# Side-chain replacements in a nanobody against a NifU C-terminal domain

The target was the NIF system FeS cluster assembly NifU C-terminal domain-containing protein from the Terrabacteria group.

Target sequence: MKDKEIEKKINEVLDKIRPYLENDGGSVKFNRYENGVVYVTLVGACAGCPLASSTLEDGIETALVNEIPEVIKVINEN

Starting nanobody, numbered sequentially along the chain: QVQLVESGGGLVQAGGSLRLSCAASGSLSSYILVGWYRQAPGKQRELVAAIFGEDYITYADSVKGRFTLSRDNAKNTVYLQMNSLKPEDTAVYYCNVGSSREYWGQGTQVTVSS

Predicted starting complex, target first:
């Protein structure tokens, strides 16, 4: 129920994803959670490529929404 | 750098089936995204189906129930089984893998005639 507990679950999901990105020259940073929306920053090689960024963002959103009922959307603040 | 080679495309009549294969020169399990895109003449490249991580498979709405994405990590190969094909499925189909960077095959033509 508390945002702190939701943020812990968000970071647990991102921790599963991050090694894939880091092995390929990028990463993902958790910024904040507000009102069902998760804000992240894609960094390094995965930043700035519109097609790759969009598909990756959709995958991260799918994982978070499926794992965490309170999450409705993911926004990349890059 | 992984190299991707698609095969299995061709000419098929509507209602028919094709199975596309994409052989990778390296381990597919190293990539967070593995899947297929397609591009019809005059249109933008669009997602057909993708595996995200180990658990999440996404299909474009236009192919749900007709196409099945699968992979064989031991053979470093991803497959797209295409059933009940329609003329609107006519496109070049591209294998794609990626995590922070993306890698593409050269594509295989699928043509569905009425």
């Amino acid at each position: 129920m508390k945002d702190k507990e939701i943020e812990k679950k968000i970071n647990e999901v991102l921790d599963k994803i991050r090694p894939y990105l880091e092995n390929d020259g990028g990463s993902v940073k958790f910024n904040r959670y507000e009102n069902g929306v998760v804000y992240v920053t894609l960094v390094g090689a995965c930043a700035g490529c519109p097609l790759a960024s969009s598909t990756l963002e959709d995958g991260i959103e799918t994982a978070l929404v499926n794992e965490i009922p309170e999450v409705i959307k993911v926004i990349n603040e890059n | 750098q992984v190299q991707l080679v698609e095969s299995g495309g061709g000419l098929v009549q509507a209602g028919g089936s094709l199975r596309l294969s994409c052989a990778a020169s390296g381990s597919l399990s190293s990539y967070i995204l593995v899947g297929w895109y397609r591009q019809a003449p005059g249109k933008q490249r669009e997602l057909v189906a993708a595996i995200f991580g180990e658990d999440y498979i996404t299909y474009a709405d236009s192919v749900k129930g007709r196409f099945t994405l699968s992979r064989d990590n031991a053979k470093n190969t991803v497959y797209l089984q295409m059933n009940s094909l329609k003329p609107e499925d006519t496109a070049v189909y591209y294998c794609n893998v990626g995590s922070s960077r993306e890698y593409w095959g050269q594509g295989t033509q699928v043509t569905v005639s009425s």

All structures, and every gain, loss or lack of change in binding, were computational estimates rather than measurements.

## Candidate 1: Ser29Gly/Tyr31Val

With Ser29Gly/Tyr31Val, the binder was predicted to bind more loosely than the starting design, which remained the baseline. Both original CDR1 residues only grazed target Tyr20. Gly29 made no lasting contact, and Val31 brushed target Asp24. The binder shifted, and its Ile32 moved from target Tyr20 to Asp24, suggesting that this peripheral stretch helped position the loop.

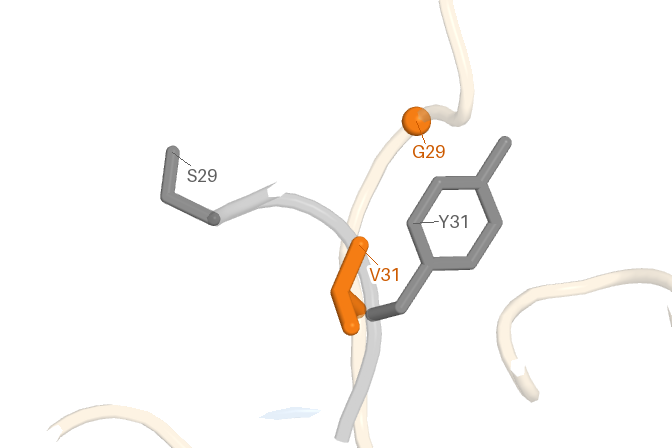
Ser29Gly/Tyr31Val, with the old binder laid onto the new pose, old side chains gray and new ones orange; target residues, blue in these close-ups, are too distant to appear. Only one of the repeated predictions is pictured each time, with dashes for its possible hydrogen bonds; the text counts only contacts that most of the models share.

## Candidate 2: Tyr56Leu

Once Tyr56Leu was made, the binder was expected to grip less tightly than the baseline. In CDR2, the tyrosine had lain against Thr62, Ala63 and Asn66 of a target helix and hydrogen-bonded to Glu67. Leucine reached only Ala63. Binder Ser100 also lost its hydrogen bonds to the target backbone, so the cost may not have been purely local.

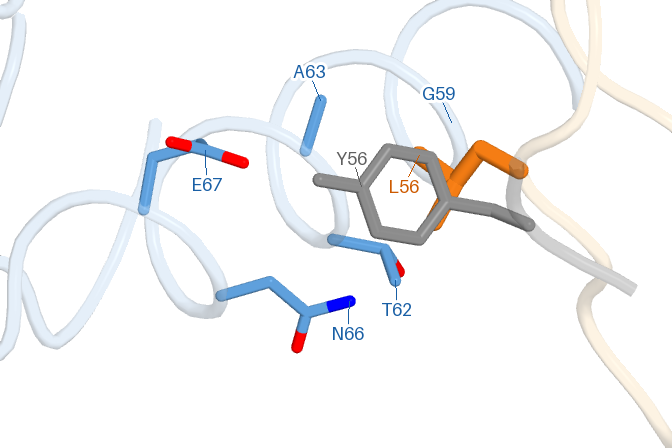
Tyr56Leu beside target Thr62, Ala63, Asn66 and Glu67.

## Candidate 3: Tyr56Ile

Under Tyr56Ile, predicted affinity stayed about level, and the baseline was retained. Isoleucine gave up target Asn66 and Glu67 but, unlike leucine, kept Thr62 as well as Ala63. The tyrosine's hydrogen bond therefore appeared dispensable. Branching close to the backbone may have let isoleucine cover this patch better than its isomer did.

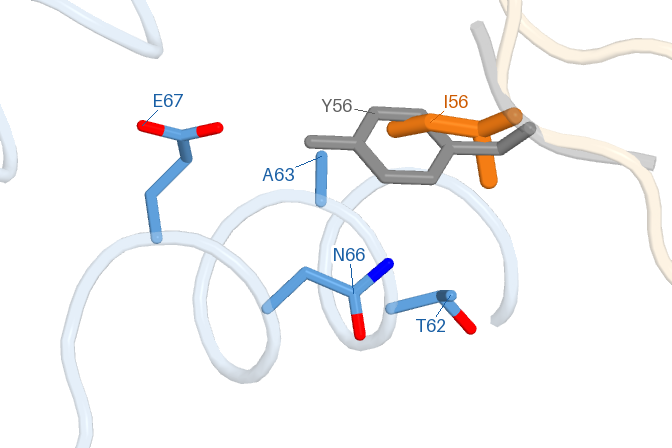
Tyr56Ile beside target Thr62, Ala63, Asn66 and Glu67.

## Candidate 4: Ile32Trp/Ser100Thr

Ile32Trp/Ser100Thr was computed to be worse than the baseline. Binder Ile32 had rested on target Tyr20, and tryptophan additionally reached Ile17, Gly59 and Ala63. In CDR3, Thr100 kept the serine's hydrogen bonds while trading packing on target Cys46 for Gly26 and Gly44. Binder Phe52, however, lost target Ile17 and Ile60. The indole may have crowded it out, although the two replacements could not be judged separately.

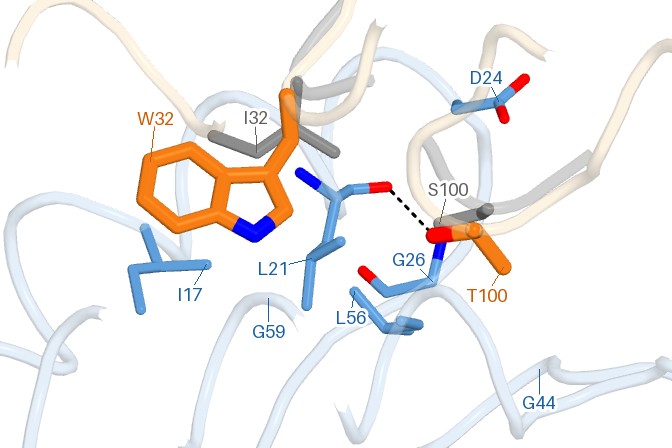
Ile32Trp/Ser100Thr with target Ile17, Leu21, Asp24, Gly26, Gly44 and Gly59.

## Candidate 5: Ser100Thr/Arg101Gln

After Ser100Thr/Arg101Gln, modelled affinity was lower. Thr100 still lay against target Asp24, Ala45 and Cys46, but without the serine's hydrogen bonds to Leu21, Asp24 and Gly26. Arg101 had hydrogen-bonded to target Asp24 and packed against it and Ala45, whereas glutamine held no stable contact. The pair apparently loosened the hold of CDR3 around this acidic residue.

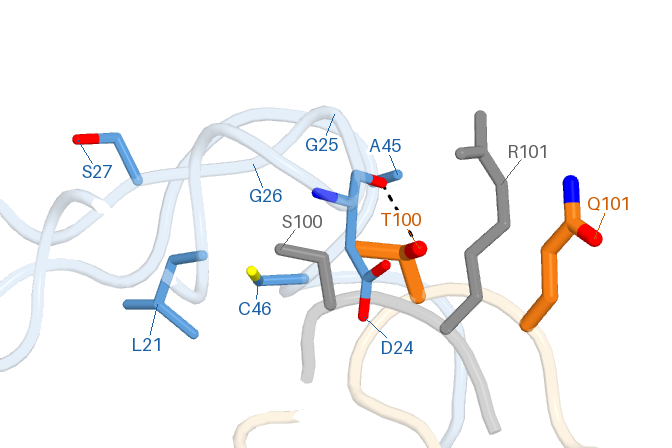
Ser100Thr/Arg101Gln with target Leu21, Asp24, Gly26, Ala45 and Cys46.

## Candidate 6: Tyr31Thr/Phe52Tyr

The Tyr31Thr/Phe52Tyr variant was predicted to bind far worse. It could not be placed reliably on the target, so its contacts were unknown. Binder Tyr31 had been peripheral, while Phe52 in CDR2 had sat among target Ile17, Leu56, Gly59 and Ile60. A hydroxyl could be costly in such nonpolar surroundings, but either replacement might have been responsible.

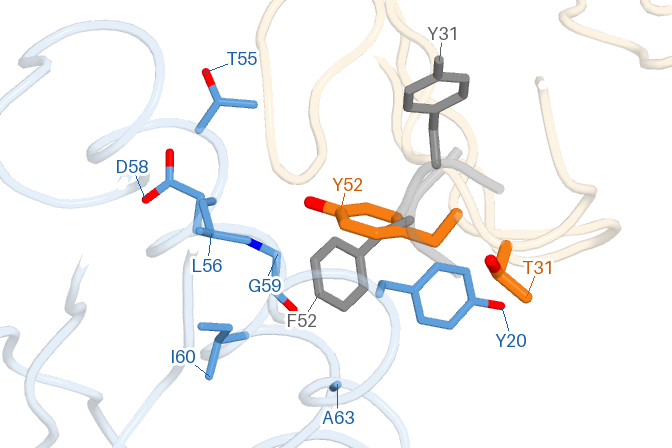
Tyr31Thr/Phe52Tyr laid onto the earlier pose, with target Tyr20, Leu56, Gly59 and Ile60.

## Candidate 7: Phe52His/Ser99Leu

Phe52His/Ser99Leu likely left the binder much weaker than the baseline, according to the prediction. Again no dependable binding orientation emerged. Histidine put a more polar ring where Phe52 had met hydrophobic target residues. Leucine added bulk where the small Ser99 of CDR3 had fitted against target Tyr20, Leu21 and Asp24. Both were plausible liabilities.

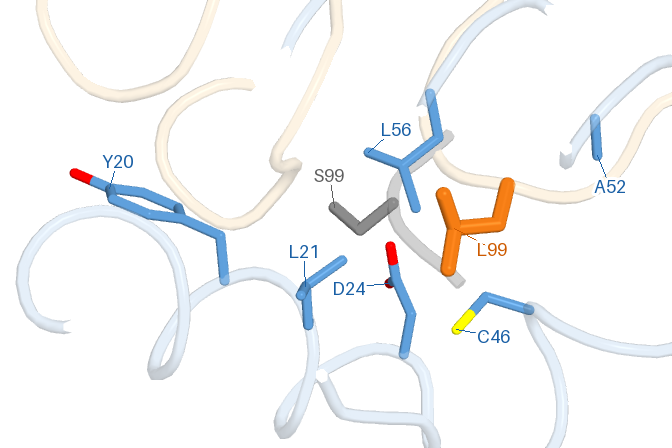
Ser99Leu with target Tyr20, Leu21, Asp24 and Leu56.

## Candidate 8: Thr58Leu

With Thr58Leu in place, the binder was expected to hold the target more tightly, and this design became the baseline. The CDR2 threonine had made no consistent contact. Leucine reached Asp58, Gly59 and Thr62 on the target helix, and binder framework residue Leu47 settled against target Thr55. The longer nonpolar side chain probably covered unused surface, outweighing the packing that CDR3 lost at target Ala45 and Cys46.

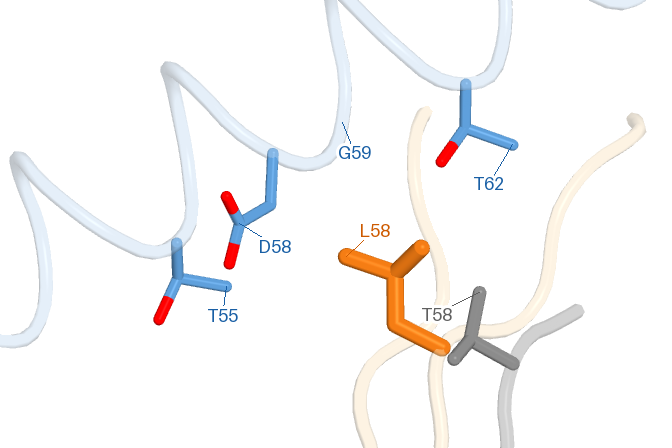
Thr58Leu with target Thr55, Asp58, Gly59 and Thr62.

## Candidate 9: Ile32Phe

Under Ile32Phe, computed affinity fell. The ring kept target Tyr20 and extended to Ile17, Leu56, Gly59 and Ile60, the very surface that binder Phe52 had occupied. Phe52 lost target Ile17, and binder Leu33 lost target Leu56. As with tryptophan, a larger residue at position 32 seemed to gain contacts at its neighbors' expense.

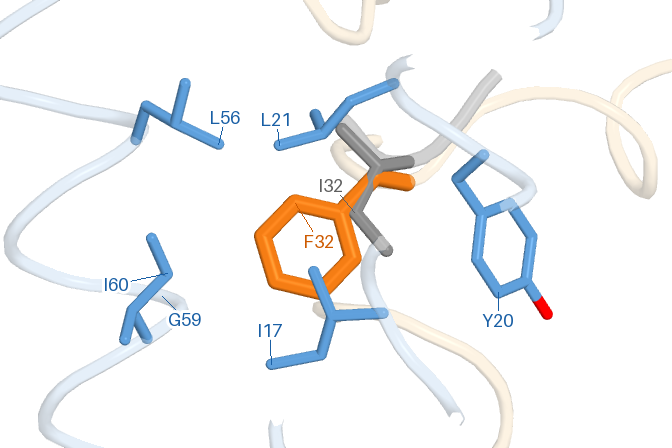
Ile32Phe with target Ile17, Tyr20, Leu56, Gly59 and Ile60.

## Candidate 10: Tyr31Leu/Tyr56Ser

Tyr31Leu/Tyr56Ser was rated far worse in predicted binding. The model found no convincing complex. Serine was probably too small to cover target Thr62 and Ala63 as tyrosine or isoleucine had. However, binder Tyr31, which skimmed target Tyr20, had been replaced in other unfavorable candidates, so the loss could not be assigned to position 56.

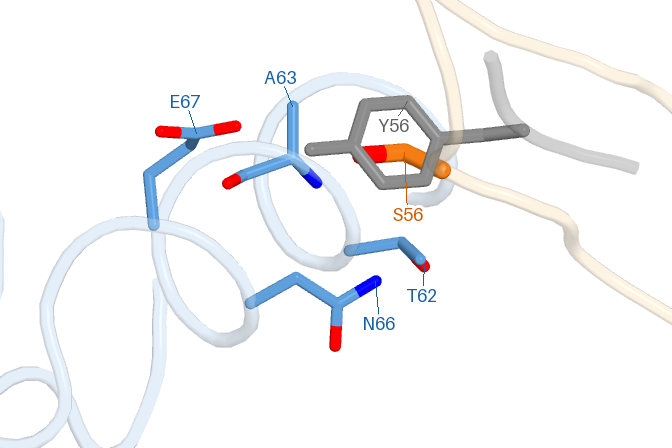
Tyr56Ser with target Thr62, Ala63, Asn66 and Glu67.

## Candidate 11: Arg101Tyr

After Arg101Tyr, affinity was predicted to be lower. The arginine had lain against target Asp24 and hydrogen-bonded to it through its backbone. Tyrosine left that site and merely brushed target Ala52, while binder Ser100 lost its hydrogen bond to target Leu21. Like glutamine, this uncharged residue did not stay at Asp24, suggesting that a long, positive side chain helped hold the loop there.

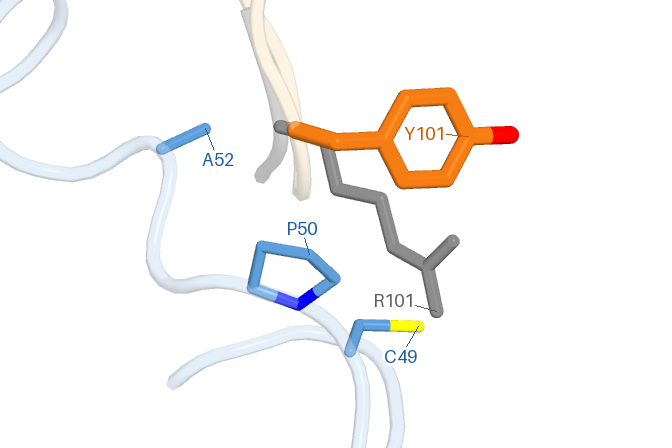
Arg101Tyr, with the old binder laid onto the new pose, near target Cys49, Pro50 and Ala52.

## Candidate 12: Ser100Ala

The Ser100Ala variant was predicted to bind better and was carried forward as the baseline. Alanine kept the packing and backbone hydrogen bond at target Asp24 but gave up hydrogen bonds to the backbone of Leu21, Gly26 and Cys46. Binder Arg101 regained target Ala45. These contacts did not readily explain the gain. Possibly the hydroxyl's bonds had not repaid the cost of removing it from water.

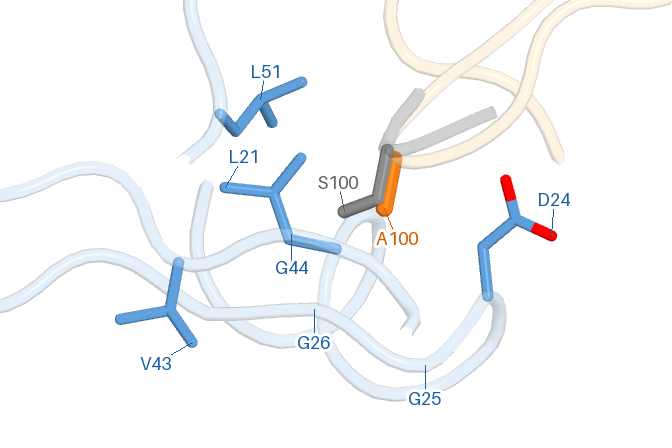
Ser100Ala with target Leu21, Asp24, Gly25 and Gly26.

## Candidate 13: Leu33Met/Ser99Lys

With Leu33Met/Ser99Lys, the modelled binder was much looser than the baseline. In CDR1, methionine preserved the leucine's contacts with target Thr55 and Leu56. Lys99 formed a salt bridge with target Asp24 but lost Tyr20 and Leu21. The binder shifted, breaking the hydrogen bond from its framework Tyr37 to target Thr55. Lysine's length was a plausible cause, though the pairing left this uncertain.

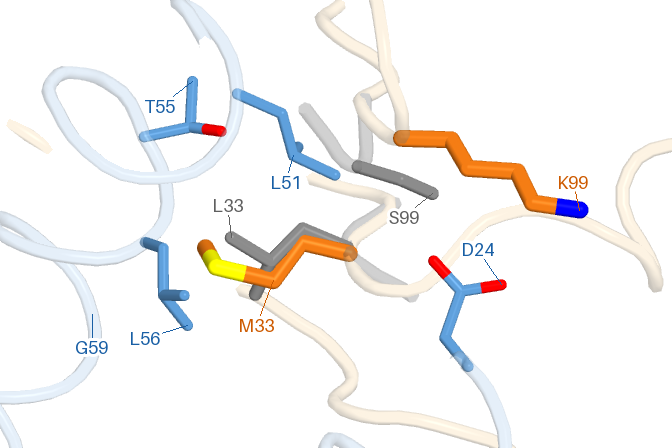
Leu33Met/Ser99Lys, with the old binder laid onto the new pose, near target Asp24, Thr55 and Leu56.

## Candidate 14: Leu58Pro

Once Leu58Pro was made, the expected grip was far weaker. Proline touched target Thr62 and Ala63, abandoning the leucine's contacts with Asp58 and Gly59. The binder moved, its Tyr56 lost target Thr62, and its Tyr37 no longer hydrogen-bonded to target Thr55. Proline lacks both leucine's reach and a backbone NH, and it may have distorted this end of CDR2.

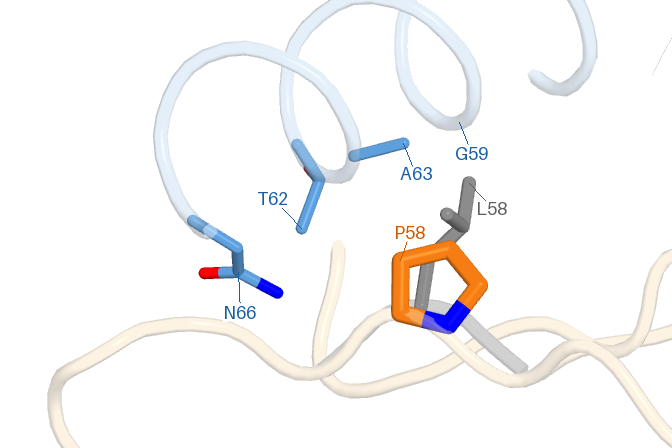
Leu58Pro, with the old binder laid onto the new pose, near target Gly59, Thr62 and Ala63.

## Candidate 15: Tyr31Arg

Under Tyr31Arg, predicted affinity dropped sharply. The tyrosine had only skimmed target Tyr20, and arginine found no lasting partner. Yet the whole binder repositioned, with its Ile32 leaving target Tyr20 and its Leu47 leaving target Thr55. Direct contacts could hardly account for so large a loss. Every candidate lacking Tyr31 had fared poorly, consistent with a role in shaping CDR1.

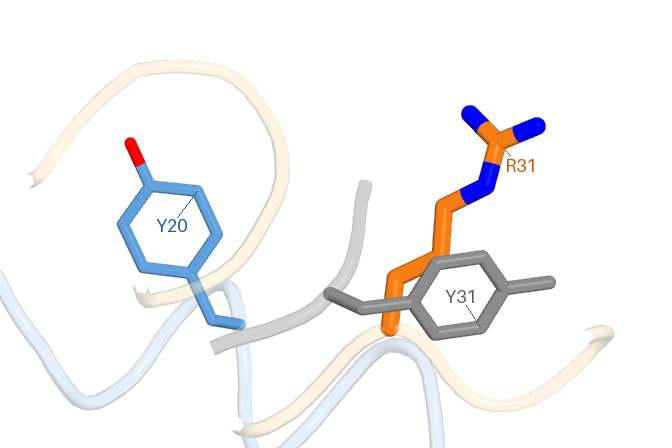
Tyr31Arg beside target Tyr20.

## Candidate 16: Leu33Ser

Leu33Ser was computed to weaken binding. The leucine had rested on target Thr55 and Leu56, whereas serine scarcely reached Thr55. Binder Glu102 picked up contacts with target Ala52, evidently without compensating. The short, polar side chain probably left a hydrophobic part of the interface underfilled.

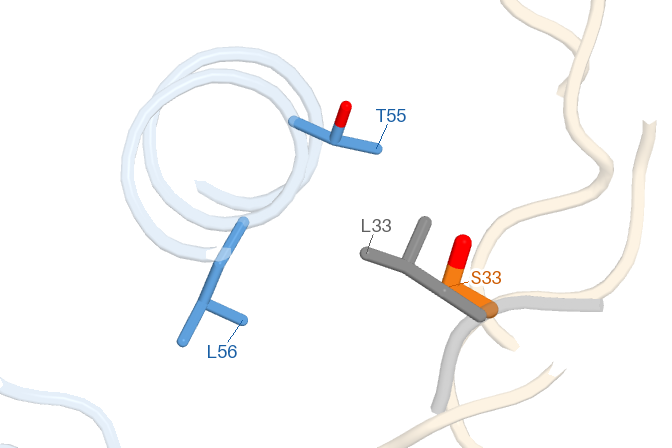
Leu33Ser with target Thr55 and Leu56.

## Candidate 17: Ser99Tyr

After Ser99Tyr, modelled affinity was much lower. Tyrosine kept target Leu21 and Asp24, lost Tyr20, and extended to Leu51 and Leu56. The binder was displaced, separating its Phe52 from target Ile60 and its Leu47 from target Thr55. Together with the leucine and lysine candidates, this single replacement suggested that position 99 had room only for a small residue.

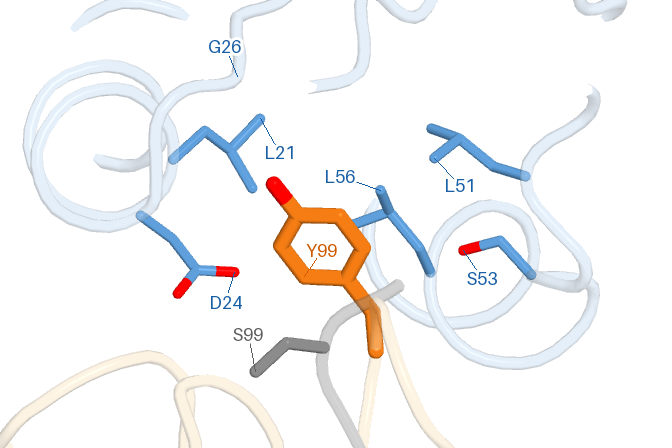
Ser99Tyr, with the old binder laid onto the new pose, near target Leu21, Asp24, Leu51 and Leu56.

## Candidate 18: Tyr56Ile/Glu102Leu

The Tyr56Ile/Glu102Leu variant was predicted to bind better and became the baseline. Ile56 again covered target Thr62 and Ala63 while giving up Asn66 and Glu67. In CDR3, Glu102 had lacked a stable contact, but leucine packed against target Leu51 and Ala52. Binder Tyr37 also reached target Leu51, and binder Tyr103 hydrogen-bonded to target Asp24. Since Tyr56Ile alone had been neutral on an earlier baseline, the gain probably came from matching Leu102 to a nonpolar patch, although Glu102Leu was never tested alone.

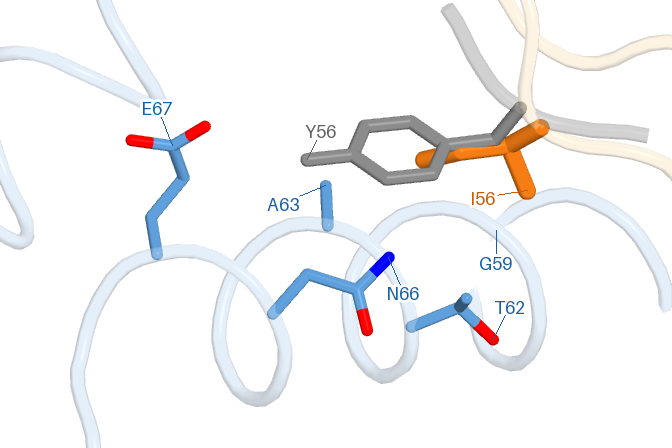
Tyr56Ile with target Thr62, Ala63, Asn66 and Glu67.

## What the predictions favored

The best design carried Tyr56Ile/Thr58Leu/Ser100Ala/Glu102Leu. It was predicted to bind far better than the starting nanobody, with a confidently modelled interface.

Final sequence: QVQLVESGGGLVQAGGSLRLSCAASGSLSSYILVGWYRQAPGKQRELVAAIFGEDIILYADSVKGRFTLSRDNAKNTVYLQMNSLKPEDTAVYYCNVGSARLYWGQGTQVTVSS

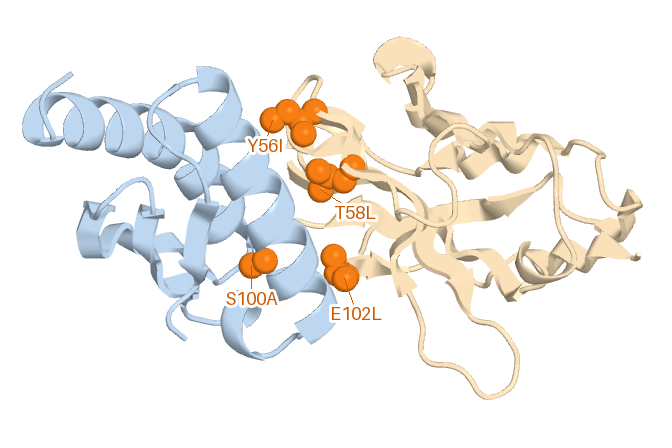
The final complex, with the target pale blue, the binder pale orange, and side chains that differ from the start as orange spheres.

The predictions favored closely fitting nonpolar side chains along the target's helices. Binder Ile32 met target Ile17 and Tyr20, binder Leu33 covered target Thr55 and Leu56, and binder Phe52 sat among target Ile17, Leu56, Gly59 and Ile60. Leucine suited binder position 58, over target Asp58 and Gly59, and either isoleucine or tyrosine served at 56, over target Thr62 and Ala63. Binder Leu102 joined framework Tyr37, Arg45 and Trp104 around target Leu51.

The polar focus was target Asp24. There the predictions favored small binder residues, serine at 99 and alanine at 100, followed by Arg101, which formed a salt bridge in the final model, and the hydrogen-bonding Tyr103. The hydrogen bond from binder Tyr37 to target Thr55 marked the favored orientation, and binder Tyr31 appeared worth keeping despite its slight contact.

The binder changes to avoid, by these predictions, were aromatic rings at 32, bulk at 99, serine at 33, leucine at 56, proline at 58 and uncharged residues at 101. More polar rings at 52 and threonine at 100 were also suspect, although they were tested only in combinations. Added contacts tended to help when they covered unused target surface without displacing the binder's existing ones.